A nanobody against a bacterial cytochrome c domain-containing protein

The starting design is a nanobody modelled against a bacterial cytochrome c domain-containing protein, which it meets mainly through its CDR2 and CDR3 loops. The structures are computed, and each effect on binding is a judgment drawn from a predicted interface, with nothing measured. Residues are numbered sequentially along each chain, without an antibody numbering scheme.

Target: MRLHALLVITLVAACGEDVIGEDTAASCPPTDPPSFTNFGEAFFTSYCLDCHSQAKRGDDRNGAPVTIDFDTRSLVRENTSRIDKQAAFGPAAQNRLMPPSDHAAQPTDAERIRLGEYIGCEIGR

Starting nanobody: QVQLQESGGGLVQPGGSLRLSCAASGSSFSLYTMGWYRQDPGKGRELVALIARGGITNYAGSVKGRFTISRDNAKNTVYLEMSSLKPEDTAVYYCNARLFGDDTPLPDFWGQGTQVTVSS

Modelled complex:
Amino acid sequence: MRLHALLVITLVAACGEDVIGEDTAASCPPTDPPSFTNFGEAFFTSYCLDCHSQAKRGDDRNGAPVTIDFDTRSLVRENTSRIDKQAAFGPAAQNRLMPPSDHAAQPTDAERIRLGEYIGCEIGR
Amino acid sequence: QVQLQESGGGLVQPGGSLRLSCAASGSSFSLYTMGWYRQDPGKGRELVALIARGGITNYAGSVKGRFTISRDNAKNTVYLEMSSLKPEDTAVYYCNARLFGDDTPLPDFWGQGTQVTVSS
Repeated sequence: MRLHALLVITLVAACGEDVIGEDTAASCPPTDPPSFTNFGEAFFTSYCLDCHSQAKRGDDRNGAPVTIDFDTRSLVRENTSRIDKQAAFGPAAQNRLMPPSDHAAQPTDAERIRLGEYIGCEIGR
Repeated sequence: QVQLQESGGGLVQPGGSLRLSCAASGSSFSLYTMGWYRQDPGKGRELVALIARGGITNYAGSVKGRFTISRDNAKNTVYLEMSSLKPEDTAVYYCNARLFGDDTPLPDFWGQGTQVTVSS
């Protein structure tokens, strides 16, 4: 056993490969539902598009996988399960895996709940 | 296309205030999500403040309560009011304009940047 090898394990804020979130079971609220326009544009710009953008290349992606981007509503809709399990709150889970803890801005708990509701609206739940 | 021009940067003492402006040229300004980003030497650009086309604002944790973003769609201008400035706010500040497409990614646009230096 190497004395310093123990610190190479999963203590770092990994970009999602070593950590798996759970489905929140969040649903679309019947009144004032969040939409891509009234919620998503601000949310994804604030917390995600620094890394998860098709306009970002190489090191500017900070480790974000090249196929996982949120530049459009269609791209967000292709990734609803991933977004839910990484960042959203709902009745069944409170996921805080993304953005990484060193990101300049972090969603509030209320914003994460709203994200879950938004995902619920996009998938018809 | 949109072109962005920042102004209002400069040298200020700790605790001081500055107001940055970003004038946009081109059409459809009211549809853009506008933002201020800053870049420390050797790092990427990071979000400082955002104002969505519906007026929703967000801020980096380090500037909440000290900075205020606003927009004037009639003047095609976004502002950043900075108060209680600290040495760690020293950076090049960039204006960004982003338009979301439903299916087709659209390029965002950046200004050339304005230097803010907070030093005693």

CDR2 lies along a short target helix. The nanobody's L50 rests against target A42 and T45, and its I56 against A42. Its R53 forms a salt bridge with target E41 and a hydrogen bond with T37, while its N58 hydrogen-bonds to target S46. From the framework, L47 also meets target S46, and G61 makes a backbone hydrogen bond with target A104.

In CDR3, F100 sits among target F36, E41, L49 and D71, with R98 alongside on target L49. The nanobody's D102 and D103 hydrogen-bond to target S74, and its P105 leans on target Q54, D71 and T72. Each round makes a change to the nanobody and compares the result with the parent, the best design up to that point.

The first change, D103G, removes the CDR3 aspartate that hydrogen-bonds to target S74. Predicted binding is weaker, and the parent stays. Glycine only grazes target T72, and the backbone bonds from D102 to target S74 and from G61 to target A104 disappear. The aspartate probably helps anchor this stretch of loop, which glycine would also make more flexible.

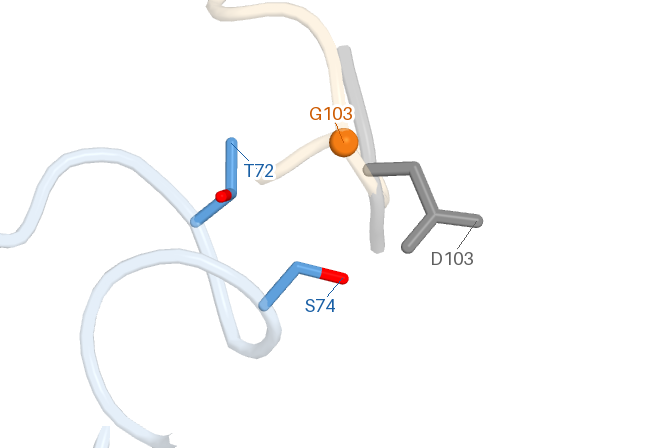
D103G beside target T72 and S74, with the old side chain in gray, the new one in orange and target residues in blue. The close-ups each come from a single predicted structure, whose polar contacts are dashed; the text follows the consensus of the predictions, so the two can differ.

F100W enlarges the ring that sits among target F36, E41, L49 and D71. The change is predicted to be neutral and is not kept. Tryptophan retains those neighbors, adds target F44, T45, F70 and T72, and hydrogen-bonds to T45. The site appears to have room for a larger aromatic group, but more contact does not by itself improve the prediction.

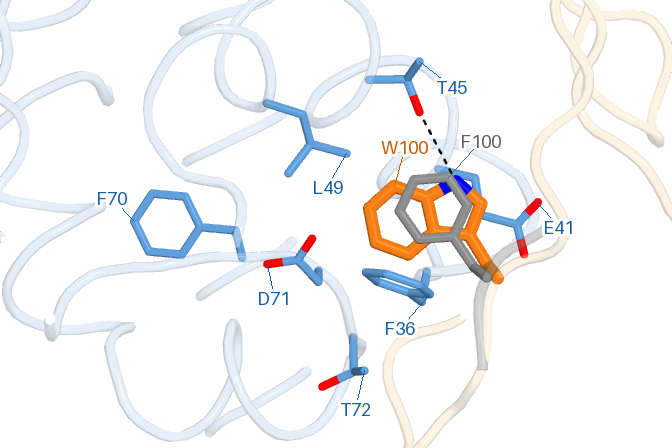
F100W among target F36, E41, T45, L49, F70, D71 and T72.

G101S gives a side chain to a CDR3 glycine that just brushes target T72 and R73. Predicted binding is stronger, and this design becomes the parent. Serine touches the same residues just as lightly. Elsewhere, the nanobody's N58 gains a hydrogen bond to target Y47 but loses its close packing with target S46, and G61 loses its bond to target A104. These shifts offer no clear explanation, though serine may restrict the loop to a useful shape.

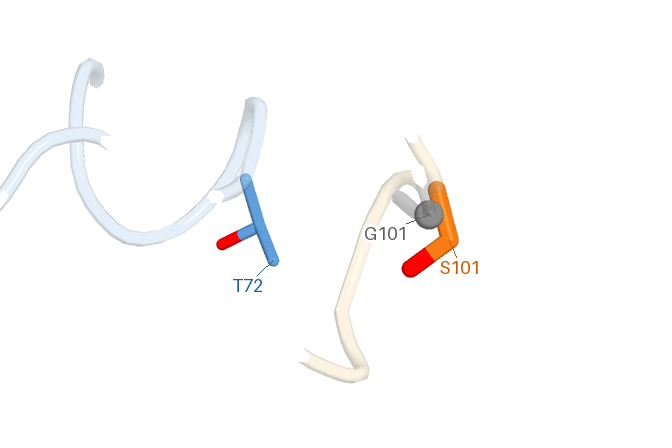
G101S near target T72.

R98T shortens the CDR3 arginine that lies against target L49. This is predicted to be deleterious and is dropped. Threonine makes no lasting contact with the target, the nanobody's L50 parts from target S46, and its N58 loses the bond to target Y47. Arginine's long hydrocarbon stem can lie along a leucine, and threonine is probably too short to do so.

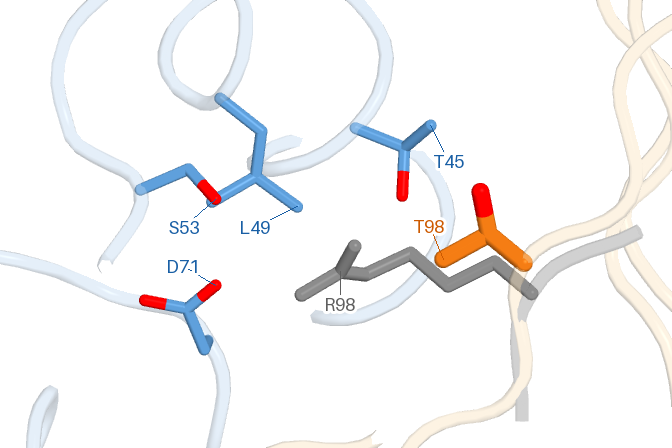
R98T with target T45, L49, S53 and D71.

T57I replaces a CDR2 threonine that has no consistent contact with the target. The change is predicted to be beneficial and joins G101S in the parent. Isoleucine also stays clear of the target, but the nanobody's A52 and I56 now settle against target A42, and its N58 again fits against target S46. The effect is likely indirect, perhaps through better seating of CDR2 on the helix.

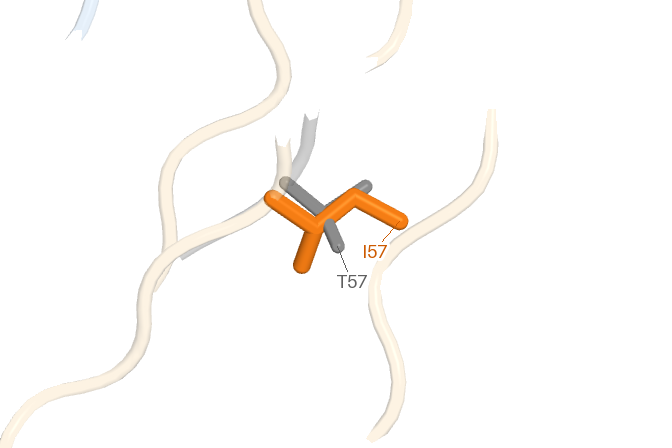
T57I, with no target residue near enough to be drawn.

In CDR1, F29V trims a phenylalanine that makes no regular contact with the target. Predicted binding is essentially unchanged, and the parent is retained. Valine makes no such contact either, so the interface seems indifferent to this swap.

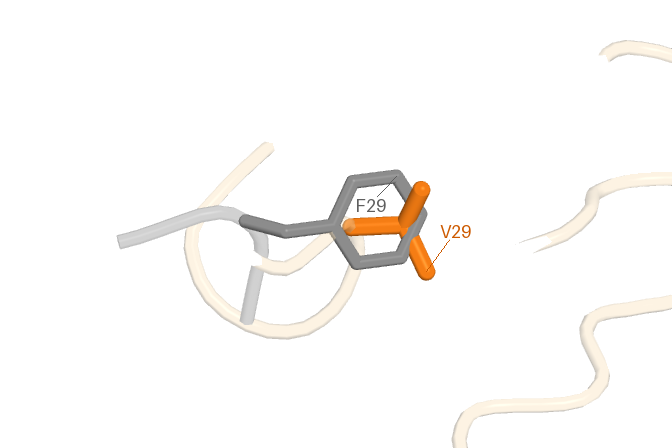
F29V, with no target residue within drawing range.

A52V adds bulk to the CDR2 alanine that rests on target A42. Predicted binding is much weaker, and alanine stays. Valine still meets A42, but the nanobody's I56 moves from A42 to target N38, its T33 leaves target T45, and its A60 leaves target A104. The fit is probably so close here that a branched side chain pushes the surfaces out of register.

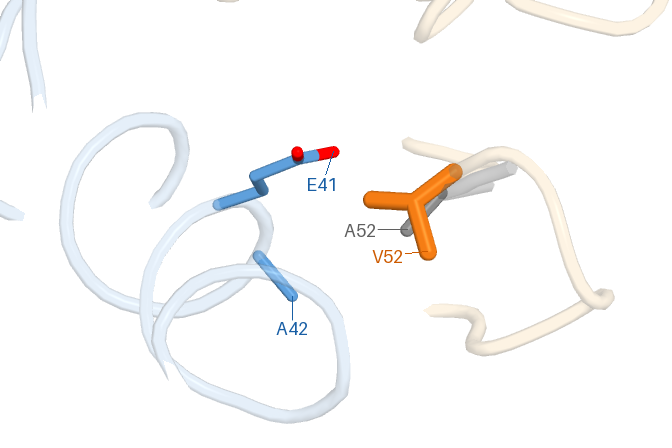
A52V facing target E41 and A42.

F100Y adds a hydroxyl to the ring lodged among target F36, E41, L49 and D71. It is predicted to be deleterious and is set aside. Tyrosine hydrogen-bonds to target T45 and the backbone of E41, but loses L49, while the nanobody's T33 loses target T45. Satisfying the hydroxyl may draw the ring away from the nonpolar contact with L49 that both phenylalanine and tryptophan keep.

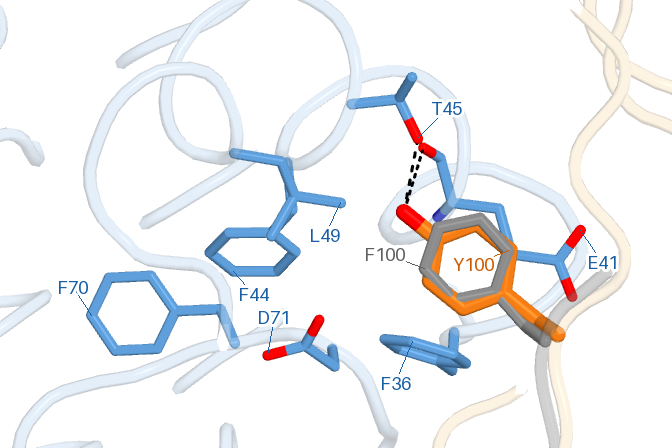
F100Y among target F36, E41, F44, T45, L49, F70 and D71.

D102E lengthens a CDR3 aspartate that lies against target R73 and hydrogen-bonds through its backbone to target R73 and S74. The predicted effect is neutral, so the parent stands. Glutamate forms a salt bridge with R73 and keeps the bonds to S74, but gives up the backbone bond to R73. The gain and the loss may cancel, and a salt bridge open to water is often worth little.

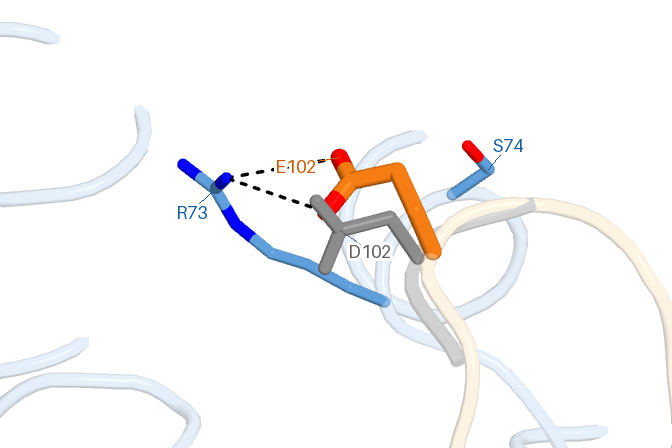
D102E beside target R73 and S74.

A52M puts a long, flexible side chain in place of the alanine against target A42. The change is predicted to be strongly deleterious and is discarded. Methionine touches target E41 as well as A42, but the nanobody's I56 again shifts from A42 to target N38. Its T33 loses target T45, and its N58 no longer fits closely against target S46. Since valine and methionine differ in shape yet fare alike, size is the likely problem.

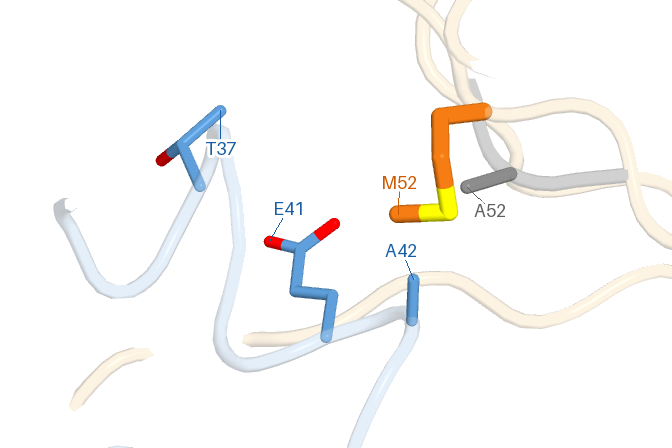
A52M with target T37, E41 and A42.

R98K exchanges the arginine on target L49 for another long, positively charged residue. Predicted binding is about the same, and arginine is retained. Lysine lies against both L49 and T45 of the target, while the nanobody's T33 loses T45. Together with the threonine result, this suggests that reach matters more than arginine's particular head group, although length and charge have not been separated.

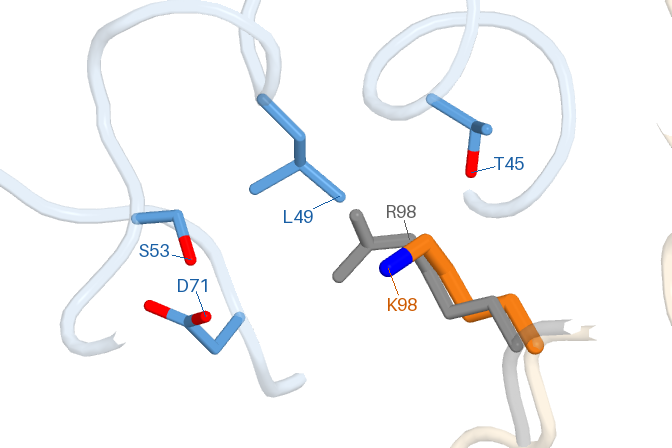
R98K with target T45, L49, S53 and D71.

R53G removes the CDR2 arginine that forms a salt bridge with target E41. Predicted binding weakens, and the change is not carried forward. Glycine has no sustained contact with the target, and the neighboring A52 comes away from target A42. The charge pair probably both attracts the helix and holds this part of CDR2 against it.

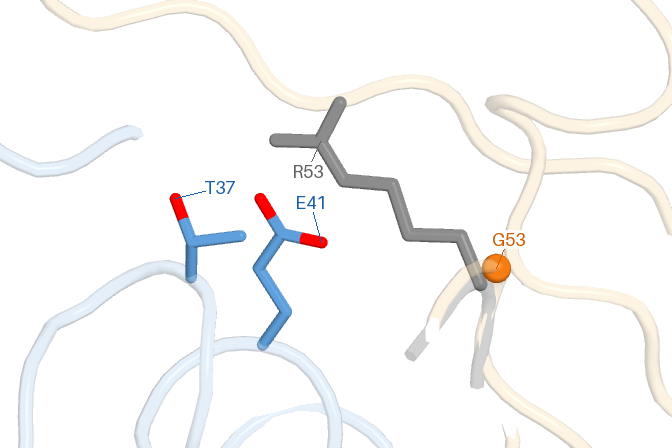
R53G near target T37 and E41.

F100K puts a charged chain in place of the ring among target F36, E41, L49 and D71. Predicted binding is far weaker, and phenylalanine stays. The variant cannot be placed reliably on the target, so its contacts are unknown. Although E41 and D71 are acidic, the site seems to need a broad nonpolar surface that lysine cannot supply.

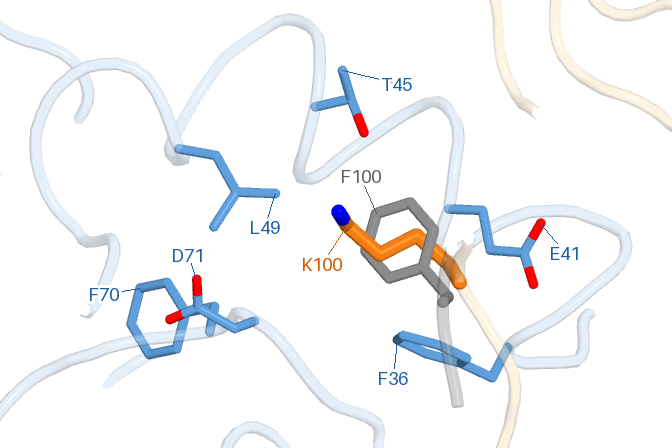
F100K laid onto the parent's pose, with target F36, E41, T45, L49, F70 and D71.

S101G restores the original glycine where serine lightly touches target T72 and R73. The reversal is predicted to be deleterious, so serine remains. Glycine skims target D71, T72 and R73, and the nanobody's P105 gains contact with D71. Serine is thus favored with or without T57I, which fits an effect on loop shape better than one on direct contact.

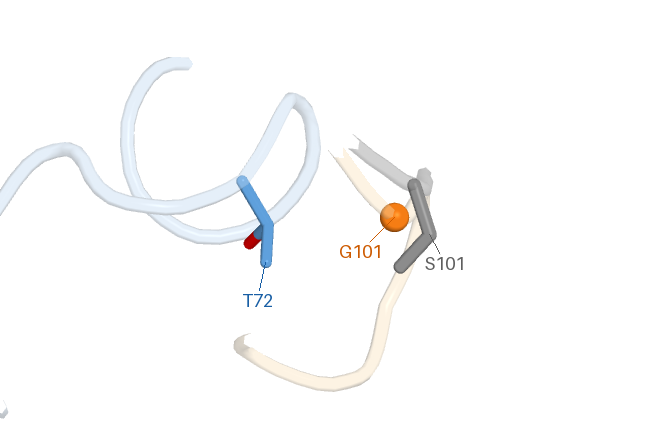
S101G near target T72.

T33K replaces the CDR1 threonine that rests against target T45. It is predicted to be highly deleterious and is rejected. No trustworthy arrangement of the complex emerges. A long, charged side chain may simply not fit where a compact one meets the helix.

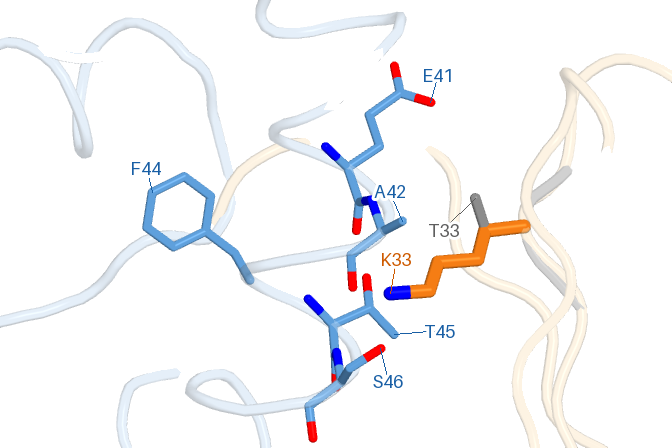
T33K laid onto the parent's pose, with target E41, A42, F44, T45 and S46.

G54S changes a CDR2 glycine that has no persistent contact with the target. Predicted binding strengthens, and the parent now carries G54S/T57I/G101S. Serine comes to rest against target N38, in the loop just before the helix. A small polar group suits an asparagine neighbor, and it probably extends the interface without crowding it.

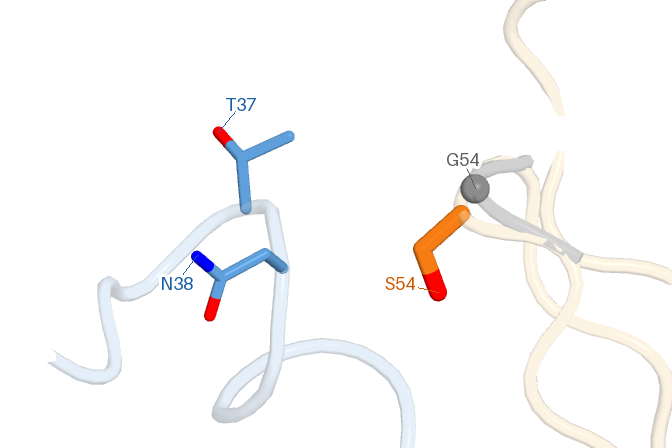
G54S beside target T37 and N38.

Y59L replaces a CDR2 tyrosine that makes only glancing contact with target A105. Predicted binding is weaker, and tyrosine is kept. Leucine makes no dependable target contact. The nanobody's L50 also loses target S46, its S54 loses target N38, and its N58 loses the bond to target Y47. The tyrosine may support CDR2 from within the nanobody.

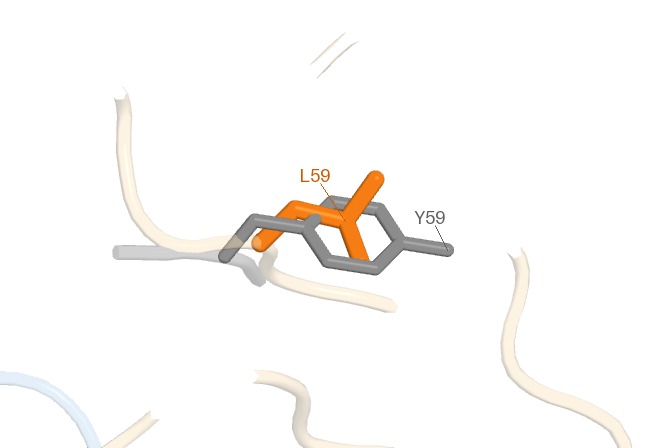
Y59L, with no target residue close enough to be shown.

Y59K puts lysine in place of the same tyrosine at the edge of target A105. This change is predicted to be deleterious as well, and the parent stands. Lysine keeps the faint contact with A105, so the contacts do not explain the loss. Both replacements lack the aromatic ring, which is consistent with a structural role for it.

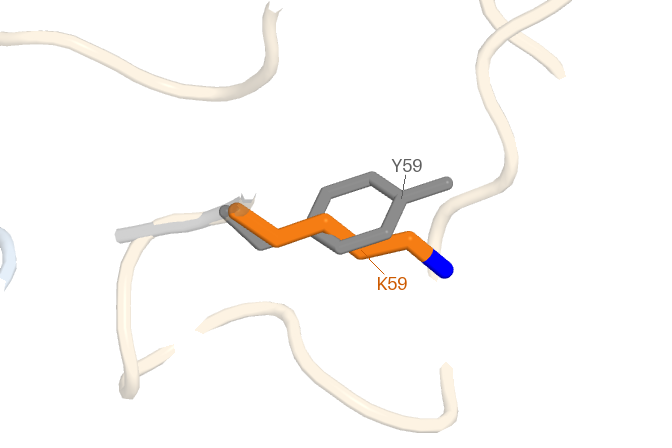
Y59K, with no target residue near enough to appear.

The best design overall is G54S/T57I/G101S. Its interface is predicted with confidence, and its predicted binding is much stronger than that of the starting design.

Final nanobody: QVQLQESGGGLVQPGGSLRLSCAASGSSFSLYTMGWYRQDPGKGRELVALIARSGIINYAGSVKGRFTISRDNAKNTVYLEMSSLKPEDTAVYYCNARLFSDDTPLPDFWGQGTQVTVSS

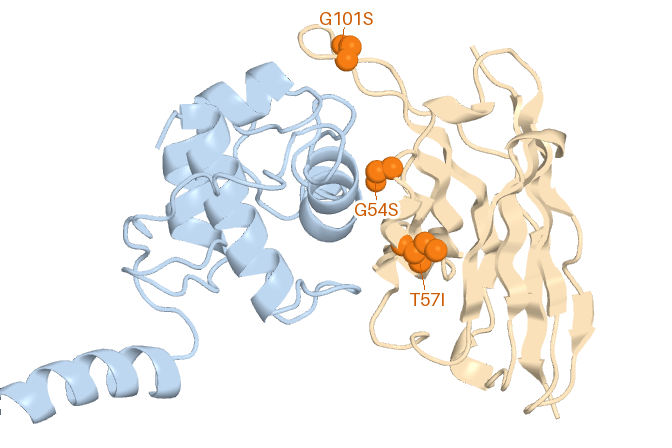
The final complex, with the target in pale blue, the nanobody in pale orange and the side chains that differ from the start as orange spheres.

The predictions favor a binder that fits closely along the target helix from E41 to Y47 and sets an aromatic ring beside target F36 and L49. That ring, at nanobody position 100, can be phenylalanine or tryptophan, while tyrosine does worse and lysine far worse. The helix calls for small residues opposite it, with the nanobody's A52 against target A42 and its T33 against target T45. Around this core, the predictions favor nanobody R53 paired with target E41, arginine or lysine at 98 reaching target L49, and D103 bonded to target S74. Either acidic residue serves at nanobody position 102.

They also favor serine at nanobody position 54, next to target N38, and residues that seem to act through the nanobody's own shape: I57, Y59 and S101. The changes to avoid are added bulk at 52, lysine at 33 or 100, stripping back the side chains at 53, 98 or 103, and replacing Y59 with leucine or lysine. On this target, a new hydrogen bond or salt bridge does not ensure stronger predicted binding, and preserving the close fit appears to matter more.